Substitutions in a minibinder against a Clostridium BIG2 domain-containing protein

The target is a BIG2 domain-containing protein from Clostridium, and the sequence used may be just one domain of it. Its site consists mainly of β-strands, together with the N-terminus and a short loop. The binder is a 71-residue minibinder. All structures and outcomes here are computed predictions, not measurements.

Target sequence: MDISFYSGDSRNLVISVTDENNNAINLNSATIKWVLIDNKDSAILSKEVGNGIKITNPTSGQFTISVLAQDTKNLEGNYKHMARVTTSSGESSIVLTGSINIMKSLI

Starting binder: ELTLEGSAERVGDKLRFSLQLYFEDDDGEDRLYFKSVEVPAADEARSITLSITLPDGTVYTMPVLYPADDN

Structure prediction before any mutation:
């Protein structure tokens, strides 16, 4: 799962999560964390509900990660990213894994 | 451009099969859809076909293998 953009771009990652029966996972009162991970497995950028993550449609299992221009303006290269959802019942799982390639912007 | 990616991993005494769908929509937003299924772990190879249905009714389907084909 490869996402590409230029350093200093702003992006919204809109994630929808369903169970095995195509029913949306209810995100009301869920906690969500997202990290951008460098090649040393260090989280270099972290987002969470209330700080960079909004549960945009909780009954549809949808949340949005806001990646700001200032978050990426000094980044270049290939990164991994992950998101974890913990529901109000305490069920916790990784719901997103992938690679983000950030190309260096000269402007 | 649309990408569809399946994966499977062992999580404790279960196998977790996952399917992710990614595309950039017409408004320039990155859209990701995720589904997973857990089944009891077994000694033999497993294949589970997963699908993701978009809001417009379009269905994307992929068989997901455990252990993954690493050739």
């Amino acid at each position: 799962m490869d996402i590409s953009f230029y350093s200093g771009d702003s992006r919204n990652l809109v994630i929808s999560v369903t169970d095995e029966n195509n029913n949306a996972i209810n995100l009301n009162s869920a906690t969500i964390k997202w990290v951008l991970i460098d090649n040393k497995d260090s989280a270099i950028l972290s987002k969470e509900v209330g700080n960079g993550i909004k549960i945009t449609n909780p009954t549809s299992g949808q949340f949005t990660i806001s990646v700001l221009a200032q978050d990426t303006k000094n980044l270049e290269g290939n990164y991994k990213h992950m998101a974890r959802v913990t529901t109000s019942s305490g069920e916790s799982s990784i719901v997103l894994t992938g690679s983000i390639n950030i190309m260096k912007s000269l402007i | 451009e649309l990408t569809l990616e399946g994966s499977a991993e062992r999580v404790g005494d279960k196998l977790r099969f996952s399917l992710q769908l990614y595309f950039e929509d017409d408004d320039g937003e990155d859209r990701l859809y995720f589904k997973s299924v857990e089944v009891p772990a077994a000694d033999e190879a497993r294949s589970i076909t997963l699908s993701i249905t978009l809001p417009d009714g379009t269905v994307y389907t992929m068989p997901v293998l455990y252990p993954a084909d690493d050739n």

In the starting model, the binder's third strand pairs with a target strand through backbone hydrogen bonds running from target Asn12 to Thr18. Its first and second strands meet the target around Met1. Every substitution is in the binder, and each mutant is made from, and compared with, the best design so far.

1. Glu29Gly/Tyr33Leu/Phe34Leu changes three third-strand residues, which rest on target Val14, Ser16 and Val95, respectively. The mutant ranks far worse and is dropped. It cannot be placed reliably on the target, so there are no contacts to interpret, and no single substitution can be blamed.

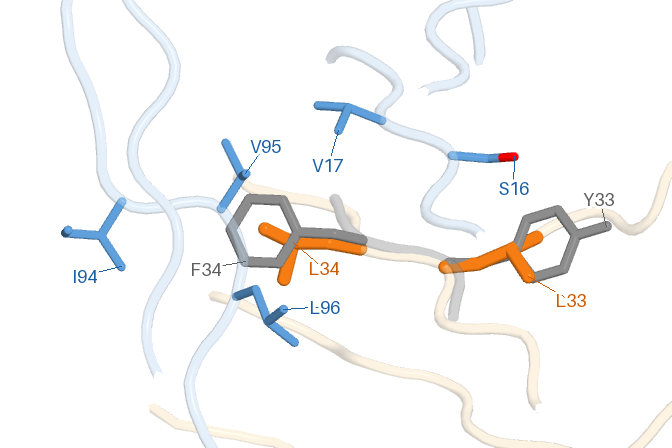
Phe34Leu and Tyr33Leu, laid onto the earlier design's pose, with old side chains gray, new ones orange, and target Ser16, Val17 and Ile94 to Leu96 blue. In every panel, a dashed line is a polar contact in that particular model; some don't hold up in repeat predictions, and the text doesn't count them.

2. Leu32His/Phe34Leu/Lys35His alters the same strand. Leu32 lies against target Met1, Leu13 and Ile15, Phe34 against Val95, and Lys35 against the loop residues Asp19, Glu20 and Asn22. Predicted binding is much worse, and the starting design stays. No dependable binding arrangement emerges. A polar histidine may suit the hydrophobic surroundings of position 32 poorly, but its effect is not isolated.

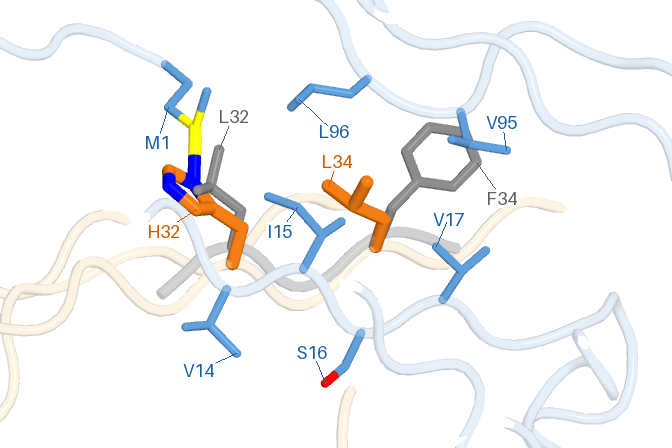
Leu32His and Phe34Leu with target Met1, Val14 to Val17, Val95 and Leu96.

3. Arg31Lys/Lys35Arg/Ser36Thr replaces an arginine lying on target Val14, the lysine that hydrogen-bonds to target Asn22, and a serine that only grazes target Thr18 to Glu20. The modelled interface deteriorates sharply, and the mutant is set aside. Although each substitution is chemically conservative, together they leave the binder's placement uncertain, and the cause is unclear.

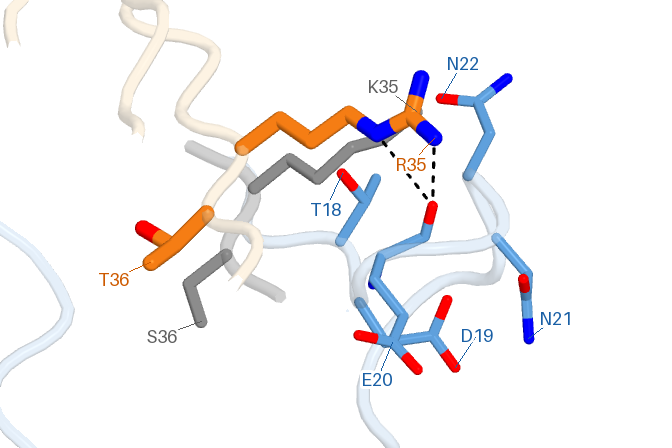
Lys35Arg and Ser36Thr beside target Thr18 to Asn22.

4. Phe34Thr replaces the ring that touches target Val95, at a position whose backbone pairs with target Ser16 and Thr18. The modelled interaction gets stronger, making this the best design so far. Thr34 keeps those contacts, adds one with target Val17 and hydrogen-bonds to the backbone of Val95. Binder Leu32 also reaches target Ile3 and Leu96. A small, strand-favoring side chain with a hydroxyl probably lets the two proteins fit more closely.

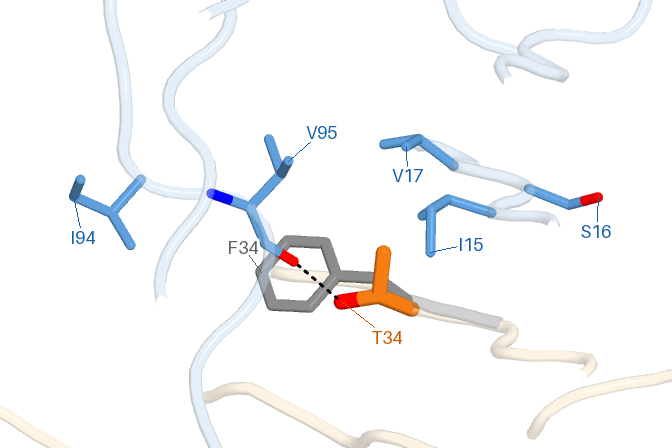
Phe34Thr among target Ile15, Ser16, Val17, Ile94 and Val95.

5. Arg31Val shortens the third-strand side chain lying across target Val14. This mutant is predicted to bind worse and is not kept. Val31 hardly reaches Val14, which suggests that arginine's long aliphatic stem provides a contact that a short hydrophobic group cannot.

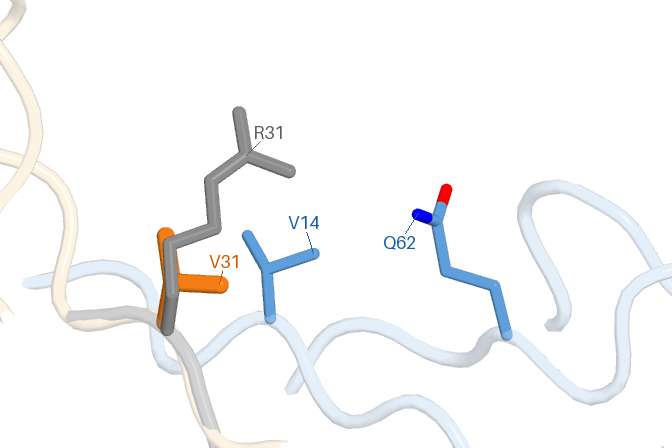
Arg31Val with target Val14 and Gln62.

6. Glu29Lys reverses the charge of another residue resting on target Val14. It ranks worse, so the glutamate stays. Lys29 still touches Val14, and the contacts do not explain the difference.

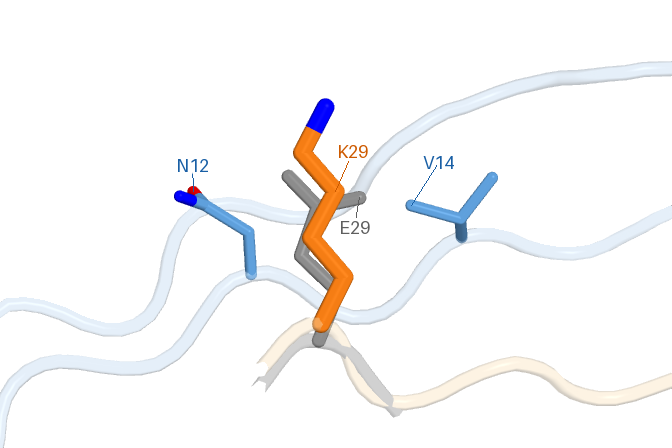
Glu29Lys with target Asn12 and Val14.

7. Tyr33Glu puts an acid in place of the ring covering target Ser16. The modelled interaction becomes much weaker, and the substitution is discarded. Glu33 makes little contact with Ser16. Binder Gln20 also loses target Met1 and binder Glu29 loses Val14, although Thr34 gains a backbone hydrogen bond to target Thr18. The broad ring may help seat the paired strands in a way that a flexible, charged side chain does not.

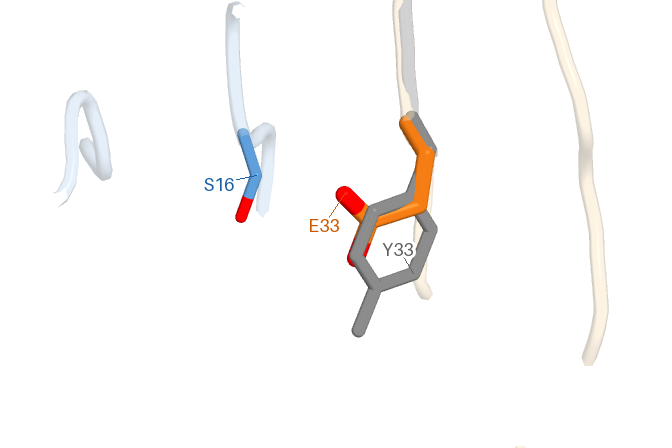
Tyr33Glu next to target Ser16.

8. Leu21Arg changes a second-strand residue that only brushes target Met1. The mutant ranks far worse, and the leucine is retained. Arg21 has no consistent contact with the target, and its neighbor Gln20 no longer rests on Met1. So large an effect from so marginal a contact may mean that the leucine supports the binder's own fold.

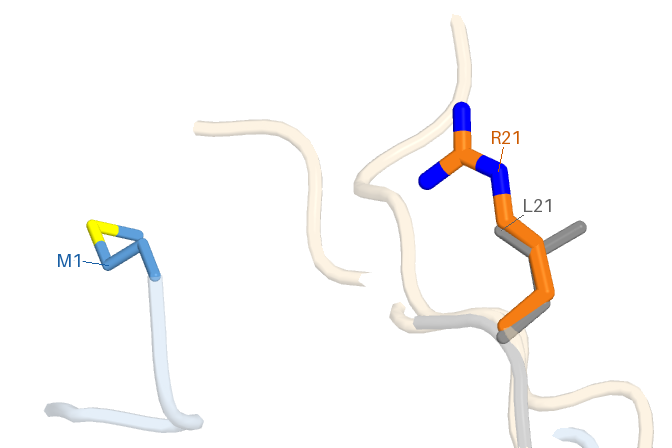
Leu21Arg near target Met1.

9. Tyr33Phe removes the hydroxyl from the ring over target Ser16. Predicted binding is about the same, and the tyrosine stays. Phe33 also covers Ser16. Taken with Tyr33Glu, this suggests that the ring matters and its hydroxyl is dispensable.

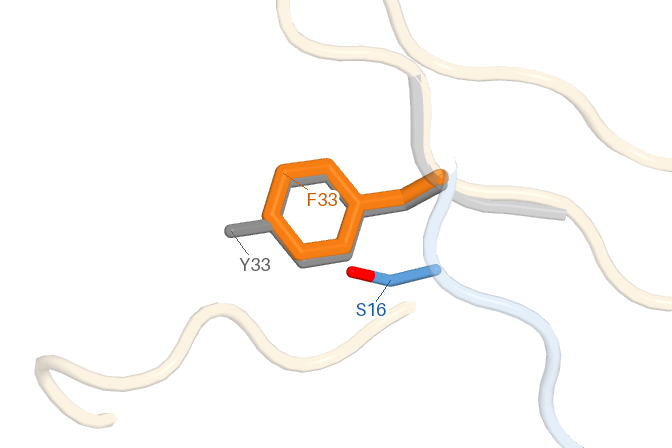
Tyr33Phe next to target Ser16.

10. Glu29Asn exchanges the acid on target Val14 for a shorter, neutral amide. The modelled interface improves, and the substitution is carried forward with Phe34Thr. Asn29 keeps the Val14 contact and hydrogen-bonds to target Asn12, while binder Asp30 now touches target Ile3. The new hydrogen bond, seen with neither glutamate nor lysine, is the likely reason.

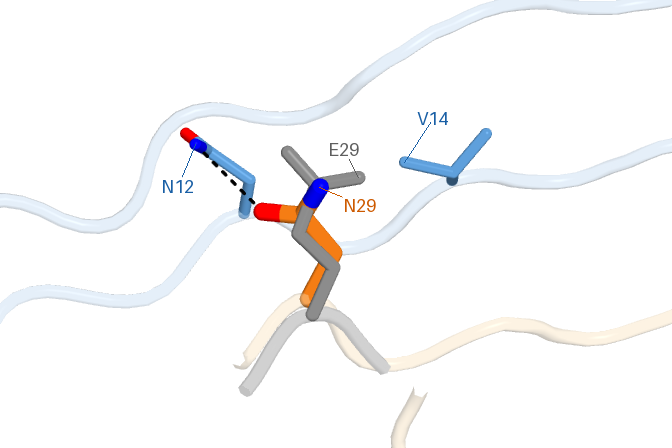
Glu29Asn with target Asn12 and Val14.

11. Arg16Glu/Ser36Thr/Val37Ala spans two strands. On the second, Arg16 grazes target Ser93 and Ile94. On the third, Ser36 lightly touches target Thr18 and Glu20, and Val37 rests on Glu20. The mutant is predicted to bind worse and is dropped. Yet Thr36 forms backbone hydrogen bonds with Thr18 and Glu20, binder Thr34 adds one to Thr18, and Ala37 still meets Glu20. The charge reversal or alanine's weaker strand preference may outweigh these gains, but the contacts do not settle it.

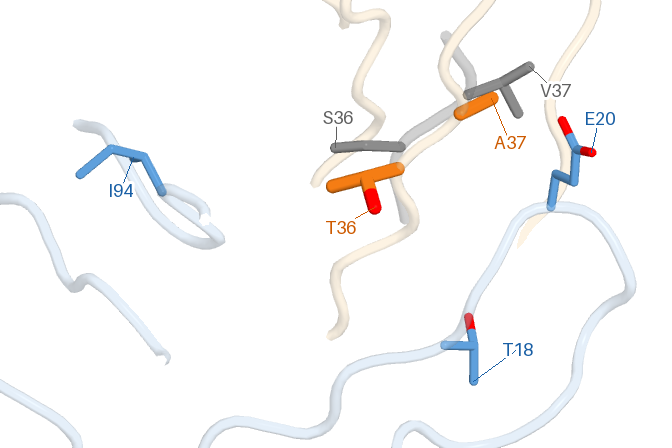
Ser36Thr and Val37Ala with target Thr18, Glu20 and Ile94.

12. Arg16Lys/Glu24Leu/Leu32Ile changes the arginine near target Ser93 and Ile94, a second-strand glutamate that at this stage forms a salt bridge with target Arg11, and the leucine on target Ile3 and Ile15. The modelled interaction strengthens, and all three enter the best design so far. Lys16 hydrogen-bonds to the backbone of Ile94, and Ile32 keeps its strand pairing while touching target Ile15 and Leu96. Leu24 gives up the salt bridge, and binder Lys35 loses some contact with the target loop. The new hydrogen bond or isoleucine's strand preference could account for the gain, but their shares cannot be separated.

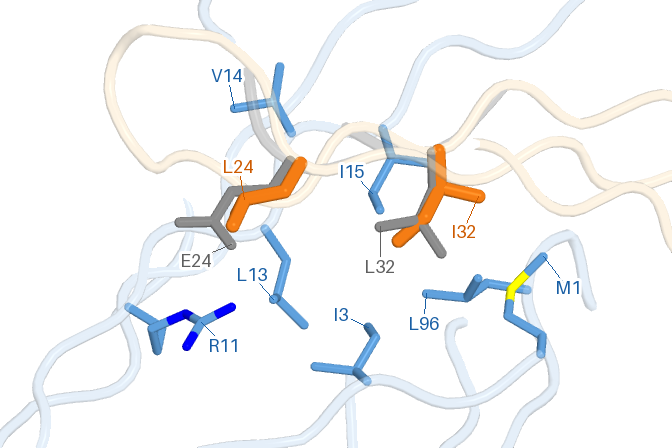
Leu32Ile and Glu24Leu with target Met1, Ile3, Arg11, Leu13 to Ile15, and Leu96.

13. Thr53Ile alters a fourth-strand residue that scarcely reaches target Asn22. The ranking is essentially unchanged, and the threonine is kept. Ile53 does lie against Asn22, but a nonpolar contact with this polar loop residue apparently adds little.

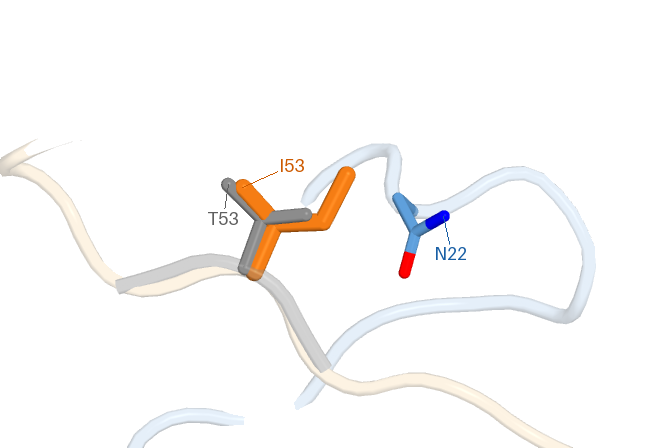
Thr53Ile beside target Asn22.

14. Lys35Leu replaces the lysine that rests on target Glu20 and hydrogen-bonds to Asn22. The modelled interaction holds about level, and the substitution is not adopted. Leu35 only skims target Thr18, Asp19 and Asn22, while the backbones of binder Ser51 and Thr53 gain hydrogen bonds to Asn22. These may make up for the lysine's lost contacts.

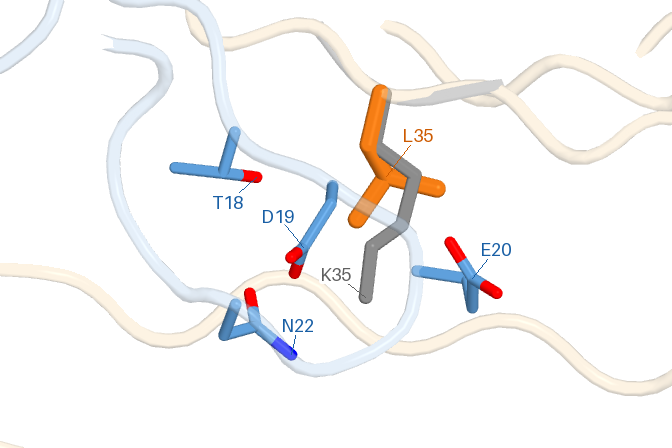
Lys35Leu with target Thr18, Asp19, Glu20 and Asn22.

15. Val37Lys places a positive charge at the third-strand position touching target Glu20. The mutant ranks about the same, so the valine stays. Lys37 lies against Glu20, and binder Lys35 again rests on target Asn22. No salt bridge appears, which may be why the opposite charges bring no benefit.

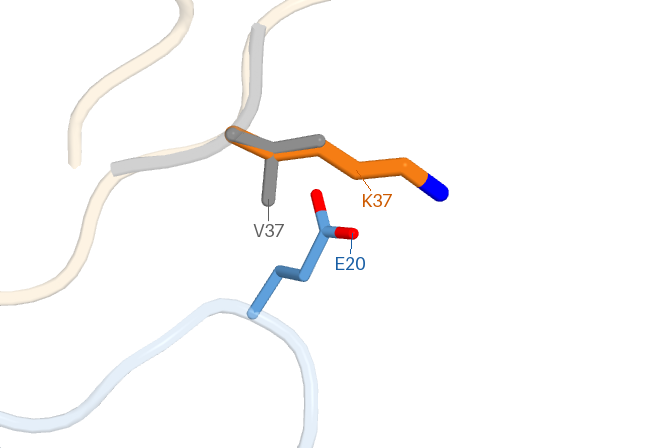
Val37Lys beside target Glu20.

16. Glu5Thr/Lys35Leu/Thr53Ile combines two earlier substitutions near target Asn22 with one on the first strand, where Glu5 touches target Met1 and hydrogen-bonds to its backbone. Predicted binding barely changes, and the mutant is not kept. Thr5 and Leu35 make only faint contacts, while Ile53 lies against Asn22 and, like binder Ser51, hydrogen-bonds to it through its backbone. Either losses and gains cancel, or these peripheral contacts count for little.

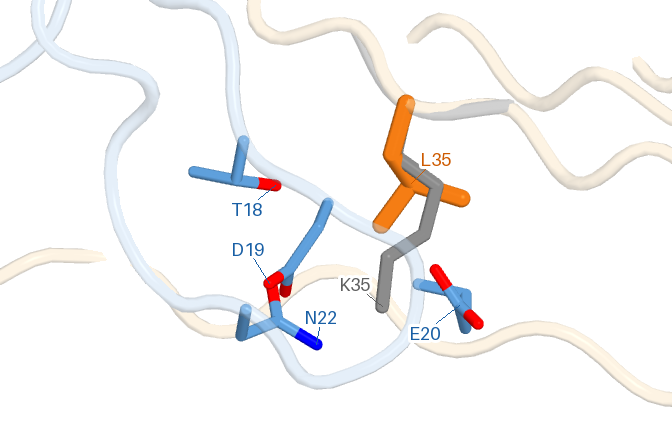
Lys35Leu in the triple mutant, with target Thr18, Asp19, Glu20 and Asn22.

The best design overall is mutant 12, which carries Arg16Lys/Glu24Leu/Glu29Asn/Leu32Ile/Phe34Thr. It ranks far better than the starting design, and its interface is predicted with confidence.

Final binder: ELTLEGSAERVGDKLKFSLQLYFLDDDGNDRIYTKSVEVPAADEARSITLSITLPDGTVYTMPVLYPADDN

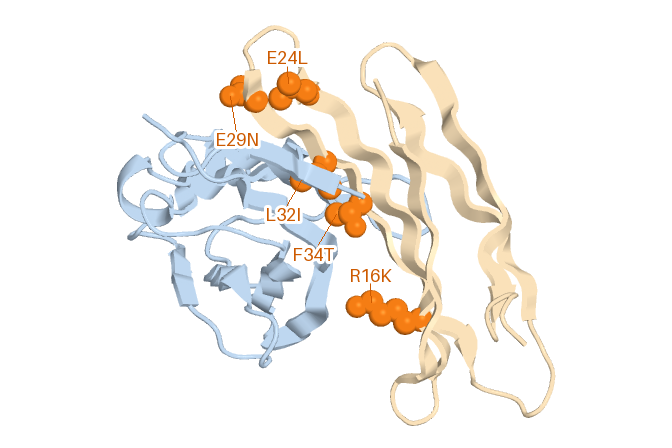
The whole final complex, with the target pale blue, the binder pale orange, and side chains that differ from the start as orange spheres.

The predictions favor a binder that pairs a strand with target Asn12 to Thr18 through the backbones of positions 30, 32 and 34. Along that strand, single substitutions support threonine at 34, which bonds to the backbone of target Val95, asparagine at 29, which bonds to target Asn12, and an aromatic ring at 33 over target Ser16. Arginine is preferred to valine at 31, although it is not among the final model's main contacts. Position 32 holds leucine or isoleucine against target Ile15 in every well-ranked design.

Binder Asp30 forms a salt bridge with target Arg11, and binder Gln20 and Tyr22 cover the target's N-terminus, but these are never varied. Binder Lys16, Leu24 and Ile32 are supported only as a set. Positions 35, 37 and 53, beside the target loop, tolerate the single substitutions tried without gaining from them. The predictions argue against lysine at 29, glutamate at 33 and arginine at 21, and they call for caution in changing several residues of the pairing strand at once.